The binder covered a largely helical surface of a bacterial DUF814 domain-containing protein, where exposed nonpolar side chains lay between charged residues and loops with accessible backbone. All structures and outcomes here were computed, so each effect on binding is a prediction.

Target sequence: MALARDYKIGNYPCPAGGCLLTDPGFSRRMKDLMAHSEITLNDIELLKVGRHFRLSHSCKIIIGRNKEENERILKLSKVGDLCFEPKEVMGPIGIGRGDFDQIAIFLACQIMARYSDGNNKVGIIYQRLPDGEKSLLRAKPMQNPELQNFRI

Starting binder: NRERRREERRLLRQVLQILEDYSVEEIEANPELMRLFQEVLREMKRYLQDPETEPEPVYEAVERFNEAARNQ

Structure prediction before any mutation:
Amino acid sequence: MALARDYKIGNYPCPAGGCLLTDPGFSRRMKDLMAHSEITLNDIELLKVGRHFRLSHSCKIIIGRNKEENERILKLSKVGDLCFEPKEVMGPIGIGRGDFDQIAIFLACQIMARYSDGNNKVGIIYQRLPDGEKSLLRAKPMQNPELQNFRI
Amino acid sequence: NRERRREERRLLRQVLQILEDYSVEEIEANPELMRLFQEVLREMKRYLQDPETEPEPVYEAVERFNEAARNQ
């Protein structure tokens, strides 16, 4: 293993605002990505933003924390992704990546509702990008204990 | 087992170090680096999915990437 000696376990300072090595959430999300899909560089960039929820072995949803993150995840979206947004209340943008069946769509809408305004059933619009038909699901916000089962 | 999980963390850090050292744009712009990075990802994926795999192919893929990147 002579080649392994070319790499030190580093003690060098992280650059401000960009150190992936010290973000355990990024490491966890990277491991999840590698375990479940073919990997593109777009997939890796998406790991850097938002809240990530694994809904099944074949799909996940990424939800923006604020306006800037919502814009970023939309820019990173691809043909075939699902785009989720609340209908008539304030809330985030969500991007579903992978193969969504109706159960995964319903779970995604419950998670979206959890992060949207409103206190009962929240209307969530979803659409396959770029031009799929928009659909509406009314979902109750997912409760925190259940939500953690999906959090990456 | 614990030994394999420790090795997994070490290997993942190697992959993440590449992403700290080189932007996605730099890798995408260079077909040789893109190919070599995809080899790194492929070997790491194999290590994660198949407990019979050894860690050396991942380290070797990382070294090939880093050597090519140094020669840019």
């Amino acid at each position: 293993m002579a080649l392994a000696r070319d790499y030190k376990i580093g003690n060098y300072p992280c650059p401000a605002g960009g150190c992936l090595l010290t973000d355990p959430g990024f490491s966890r999300r990277m491991k999840d990505l590698m375990a479940h899909s073919e990997i593109t560089l777009n997939d890796i960039e998406l790991l850097k933003v938002g809240r990530h929820f694994r809904l099944s072995h074949s799909c996940k949803i990424i939800i923006g924390r604020n306006k800037e993150e919502n814009e970023r995840i939309l820019k990173l979206s691809k043909v075939g992704d699902l785009c989720f947004e609340p209908k008539e209340v304030m809330g985030p943008i969500g991007i579903g990546r992978g193969d969504f069946d109706q159960i995964a769509i319903f779970l995604a809408c419950q998670i979206m509702a959890r992060y949207s305004d409103g206190n009962n059933k929240v209307g969530i619009i979803y659409q396959r990008l770029p031009d799929g038909e928009k659909s509406l699901l009314r979902a109750k916000p997912m409760q925190n204990p259940e939500l953690q089962n999906f959090r990456i | 087992n614990r030994e394999r999980r420790r090795e997994e963390r070490r290997l993942l850090r190697q992959v993440l170090q590449i992403l700290e050292d080189y932007s996605v744009e730099e890798i995408e712009a260079n077909p040789e680096l893109m190919r070599l990075f995809q080899e790194v990802l492929r070997e790491m994926k194999r290590y994660l999915q198949d407990p019979e795999t050894e860690p050396e192919p991942v380290y070797e893929a990382v070294e090939r990437f880093n050597e090519a990147a140094r020669n840019q």

The binder's first helix laid L12 and L16 against the target's S27 and M30, while its E20 reached the target's C19–L21 loop. The second helix gathered around target L41, and the third ran past target M34 and I39.

## Candidate 1: L16->K

Binding-wise, the L16->K variant was predicted to be essentially unchanged. The leucine, in the first helix, had rested on target L21, F26, S27 and M30. Lysine kept L21 and F26, as its long hydrocarbon stem allows, and added hydrogen bonds to S27 and the L20 backbone. However, it left M30, the binder shifted, and binder E20 lost its bond to the target's L21 backbone. Gains and losses may have cancelled, and the starting design remained the parent sequence.

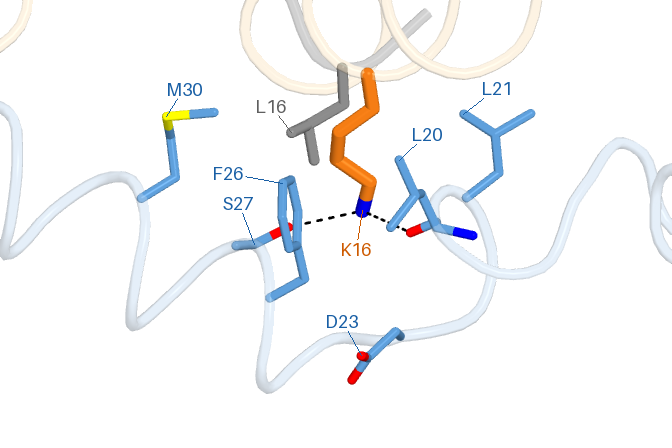
L16->K near target L20, L21, F26 and S27, with the old side chain gray, the new one orange and target residues blue. Dashes in these pictures mark polar contacts in a single prediction; the text follows the consensus of the predictions, so the two can differ.

## Candidate 2: L16->K + Q49->N

Per the model, L16->K + Q49->N moved binding upward from the parent sequence. Lysine again bonded to target S27 and the L20 backbone. In the third helix, the shorter amide of N49 bonded to the backbone of target M34, where glutamine had reached A35. Since lysine alone had been neutral, asparagine appeared to supply the gain, at least alongside K16. Both mutations were carried forward.

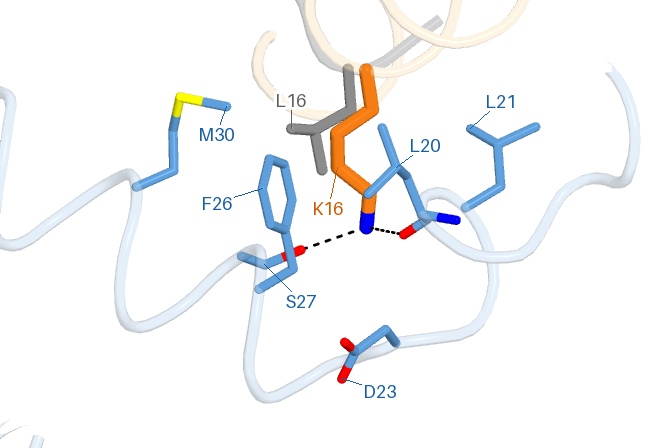
L16->K beside target L20, L21, D23, F26, S27 and M30.

## Candidate 3: E20->D + D21->S + Q38->L

E20->D + D21->S + Q38->L made predicted binding stronger. Binder E20 had bonded to the backbone of target L20. Aspartate, one carbon shorter, bonded to both the L20 and L21 backbones and touched C14 and C19, suggesting a closer fit to this loop. Binder position 21 had no stable contact before or after, and position 38 only grazed target I39. Aspartate offered the clearest explanation but was not tested alone, and all three mutations entered the parent sequence.

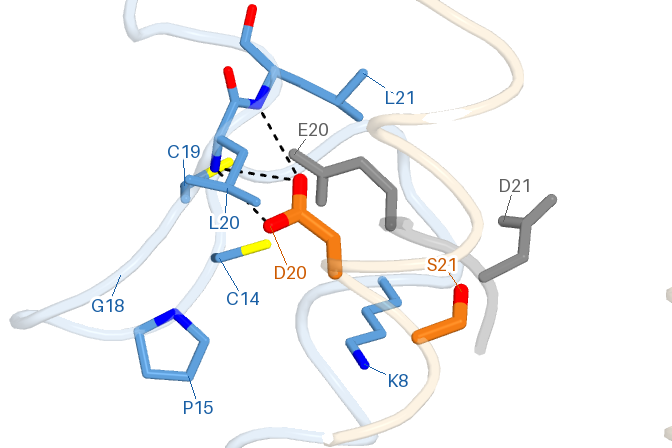
E20->D and D21->S next to target C14, C19, L20 and L21.

## Candidate 4: D20->E + F37->H + K45->L

There was reason to expect much weaker binding from D20->E + F37->H + K45->L. The variant had no reliable placement on the target, so only its former contacts could be read. Binder D20 had held the loop, F37 had covered target L41 and I44, and K45 had bonded to the M34 and S37 backbones. Leucine's side chain cannot form such bonds, and histidine is more polar than phenylalanine, but the blame could not be divided. The mutations were dropped.

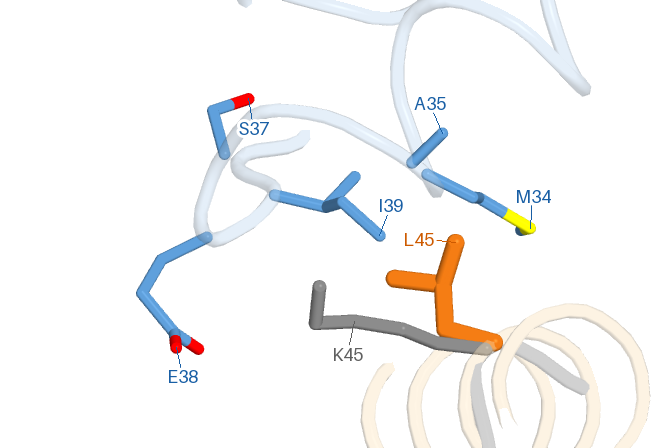
K45->L, overlaid on the parent sequence's pose, near target M34, S37 and I39.

## Candidate 5: K16->F + D20->G

Carrying K16->F + D20->G, the design was expected to be a far weaker binder than the parent sequence. Phenylalanine lay against target L21, F26, S27 and M30 but made neither of lysine's hydrogen bonds. Glycine lost all of aspartate's steady loop contacts, and the binder shifted. Nonpolar contact apparently could not replace the two polar anchors, and neither mutation was kept.

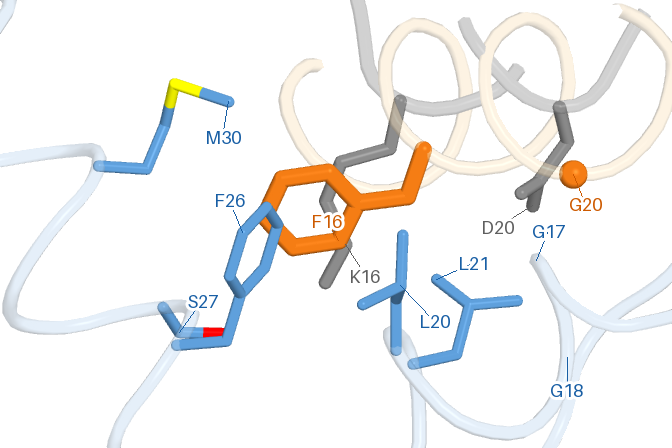
K16->F and D20->G facing target L20, L21, F26, S27 and M30.

## Candidate 6: K16->L + L19->Q + M44->L

Binding-wise, the K16->L + L19->Q + M44->L variant was predicted to be severely impaired. Leucine at 16 retained only target L21 and F26. Binder L19 had touched target L20, F26 and I44; glutamine kept I44 and bonded to K48 but left the other two. Position 44 still met target M34. Because leucine and lysine had tied at 16 earlier, a polar residue at 19 was a plausible cause, although lysine may have mattered more by this stage. The parent sequence stood.

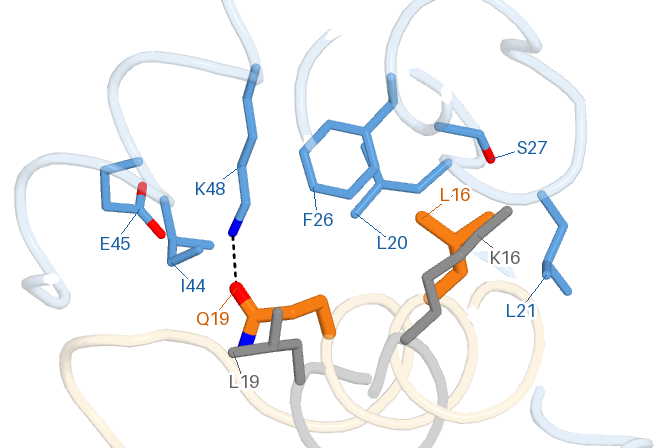
K16->L and L19->Q among target L20, L21, F26, I44 and K48.

## Candidate 7: R13->K + D20->L

Modelled binding after R13->K + D20->L fell far below that of the parent sequence. Binder R13 had only brushed target L21, and lysine found no lasting contact. Leucine at 20 still touched target L20 and L21 but lost C14, C19 and both backbone bonds. It resembles aspartate in shape yet lacks oxygens to accept hydrogen bonds, which probably explained much of the decline. Both mutations were discarded.

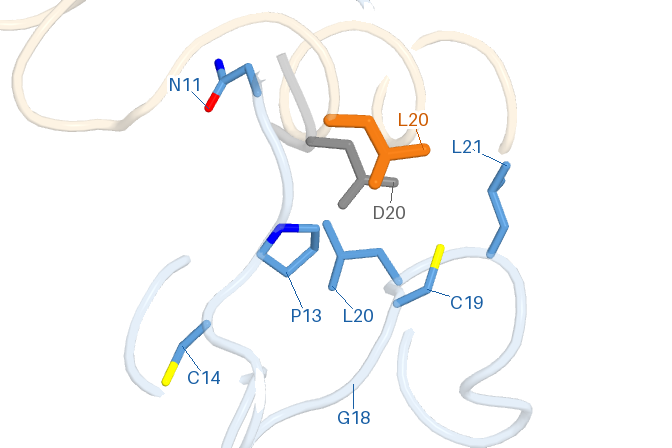
D20->L against target C14, C19, L20 and L21.

## Candidate 8: M34->K

M34->K strengthened binding in the prediction. Both side chains, in the binder's third helix, rested on target L41, and lysine gained no identified polar partner. Elsewhere, binder V15 met target M30 and binder L41 met target M34. The helices may have settled more snugly, but the local contacts did not explain the gain. K34 joined the parent sequence.

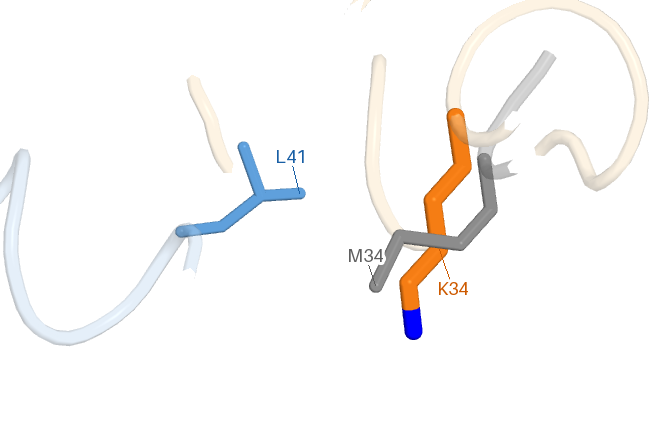
M34->K beside target L41.

## Candidate 9: E8->L + K16->H

E8->L + K16->H was expected to make binding much weaker. In the first helix, leucine still touched target K31 but could not keep glutamate's salt bridge. Binder K16 by now bonded to target S27 and the backbones of L20 and D23; the shorter, stiffer histidine stayed near L21, F26 and S27 with none of those bonds. The binder shifted, and either polar loss could have contributed. The parent sequence was retained.

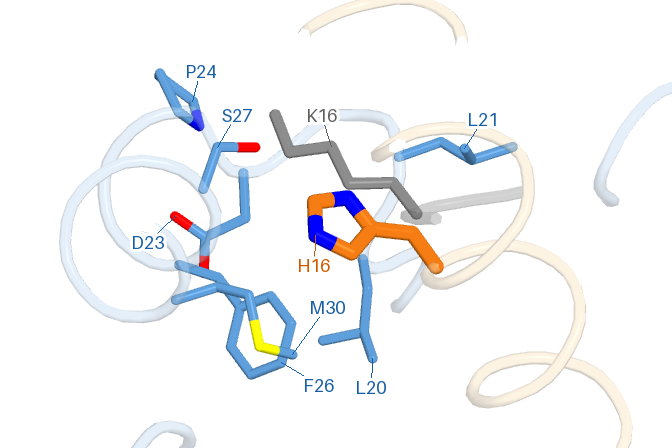
K16->H near target L20, L21, D23, F26 and S27.

## Candidate 10: K16->Y + F37->I

With K16->Y + F37->I, the design was predicted to be a weaker binder than the parent sequence. Tyrosine kept a hydrogen bond to target S27 and reached M30, but lost both backbone bonds. The smaller isoleucine no longer held target L41. The binder also moved, breaking the salt bridge from its E8 to target K31. The effects could not be separated, and neither mutation went forward.

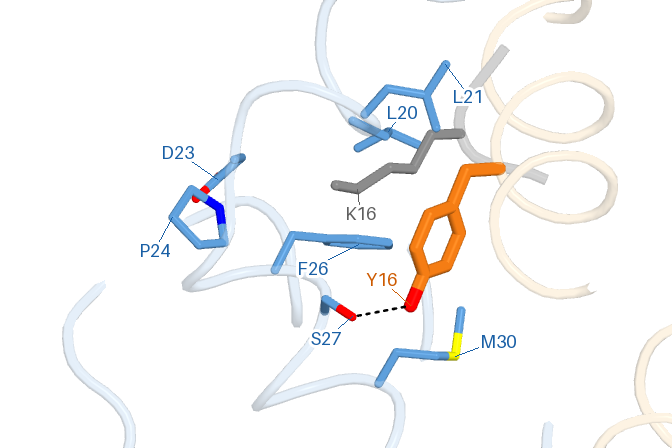
K16->Y near target L20, D23, F26, S27 and M30.

## Candidate 11: E25->K + Q72->M

In binding terms, the E25->K + Q72->M variant was computed to be about the same. Binder E25, in the second helix, had sat near the like charge of target E45. Lysine removed that pairing without finding a partner, so the repulsion was probably minor. The binder's terminal residue 72 had no steady contact in either form. The parent sequence stayed as it was.

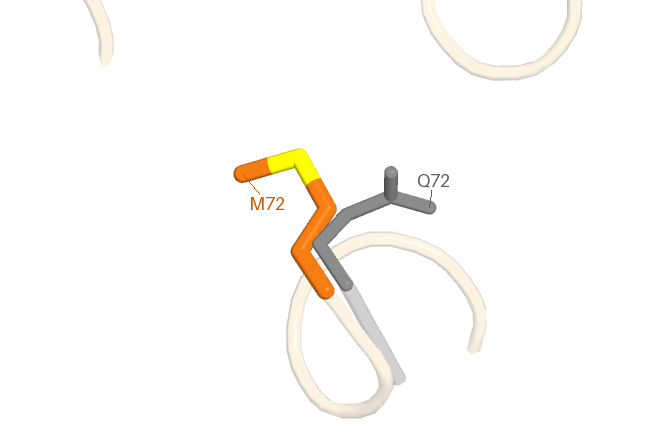
Q72->M, with no target residue close enough to draw.

## Candidate 12: V24->H

Per the model, V24->H moved binding neither up nor down to any clear degree. Histidine touched target L41 and E45 just as valine had, suggesting that this second-helix site had room for a larger, more polar group. It was not adopted.

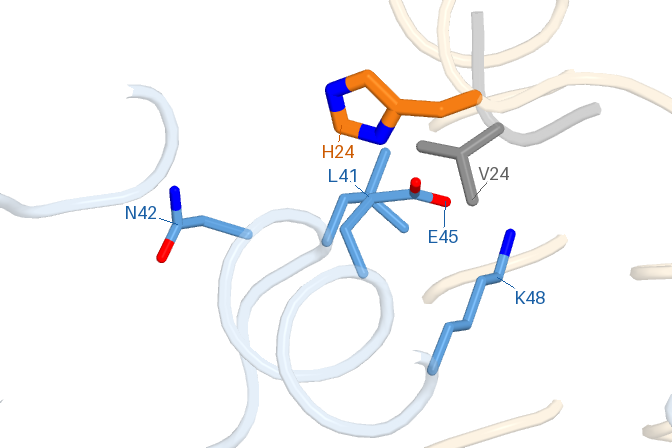
V24->H beside target L41, N42, E45 and K48.

## Candidate 13: Q17->M + Y22->M

Q17->M + Y22->M left predicted binding little different. Binder Q17 had skimmed target L21, whereas methionine lay against I9, Y12 and L21. Position 22, in a binder loop, had no persistent contact either way. The extra nonpolar contact at the rim brought no evident benefit, and the parent sequence remained.

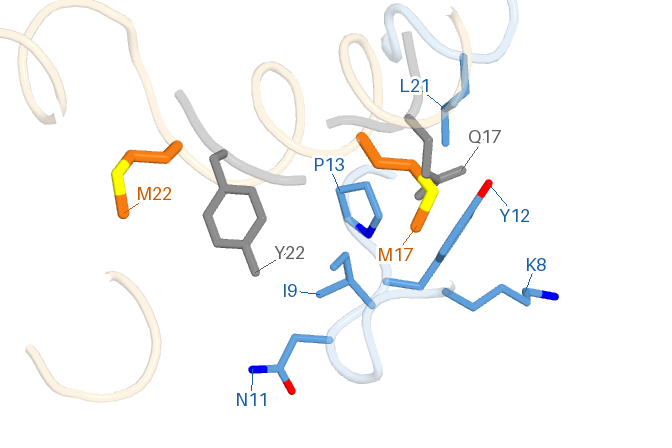
Q17->M and Y22->M with target I9, Y12, P13 and L21.

## Candidate 14: S21->D + V24->L + N49->E

There was reason to expect that S21->D + V24->L + N49->E greatly weakened binding. Binder position 21 stayed marginal, while leucine at 24 traded target L41 for I44 and kept E45. Glutamate at 49 lost the bond to the target's M34 backbone, consistent with a carboxylate being unable to donate to a carbonyl. That fitted asparagine's earlier benefit, though no single cause was isolated. All three were set aside.

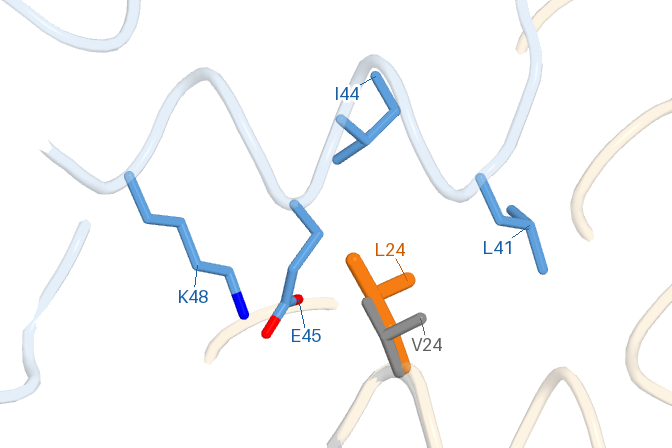
V24->L near target L41, I44, E45 and K48.

## Candidate 15: F37->N + M44->G

Carrying F37->N + M44->G, the design was predicted to be a much weaker binder, and it found no dependable position on the target. Binder F37 had covered target L41, and binder M44 had covered target M34. Both replacements removed nonpolar bulk, and glycine may also have loosened the third helix. The parent sequence was kept.

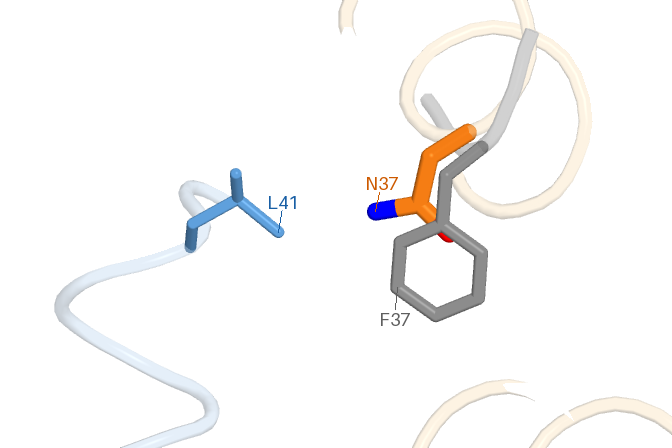
F37->N beside target L41.

## Candidate 16: L41->V + L48->H

For binding, the L41->V + L48->H variant was modelled as roughly unchanged. In the binder's third helix, valine exchanged target M34 and I44 for I39, while histidine kept target K31 and M34 and added A35. The binder shifted, losing its E8 salt bridge but bringing its I27 onto target L41 and its F37 onto target I44. These changes may have balanced, and neither mutation was retained.

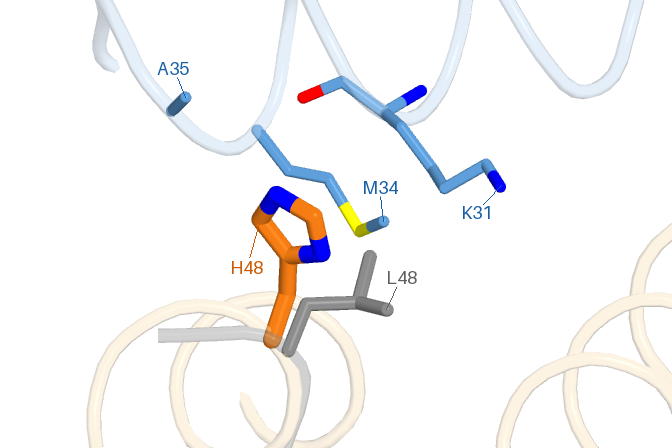
L48->H against target K31, M34 and A35.

## The resulting design

The best design was candidate 8, with L16->K + E20->D + D21->S + M34->K + Q38->L + Q49->N. It had a confidently modelled interface and was predicted to bind far better than the start.

Final binder: NRERRREERRLLRQVKQILDSYSVEEIEANPELKRLFLEVLREMKRYLNDPETEPEPVYEAVERFNEAARNQ

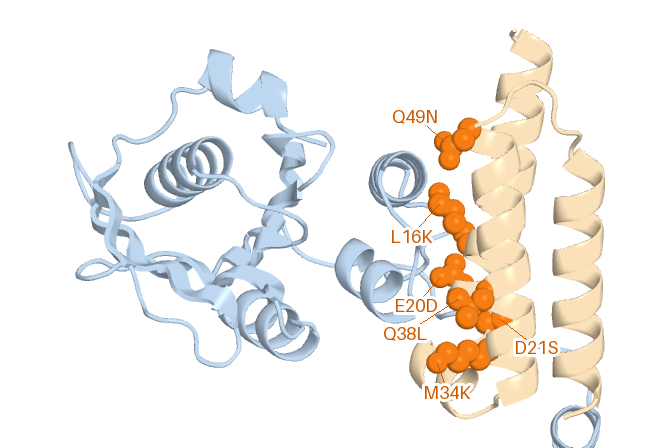
The final complex, with the target pale blue, the binder pale orange and side chains that differ from the start as orange spheres.

## What the target favored

The predictions favored hydrogen bonds to the target's backbone on both sides of a nonpolar center. On one side, binder D20 supplied a short acceptor for target L20 and L21, and K16 a long donor for target L20, D23 and S27. On the other, binder K45 and N49 engaged the backbone around target M34 and S37. Between them, the predictions favored nonpolar bulk at binder L19, F37 and M44, covering target F26, I44, L41 and M34. Lysine was also preferred to methionine at binder 34, for unclear reasons.

The changes to avoid were those that stripped these hydrogen bonds, put rings at binder 16, or made the central side chains small or polar, although that evidence came from combined mutations. Binder positions 17, 22, 25 and 72 tolerated the changes tried, as did histidine at 24 and the paired changes at 41 and 48, but none improved predicted binding.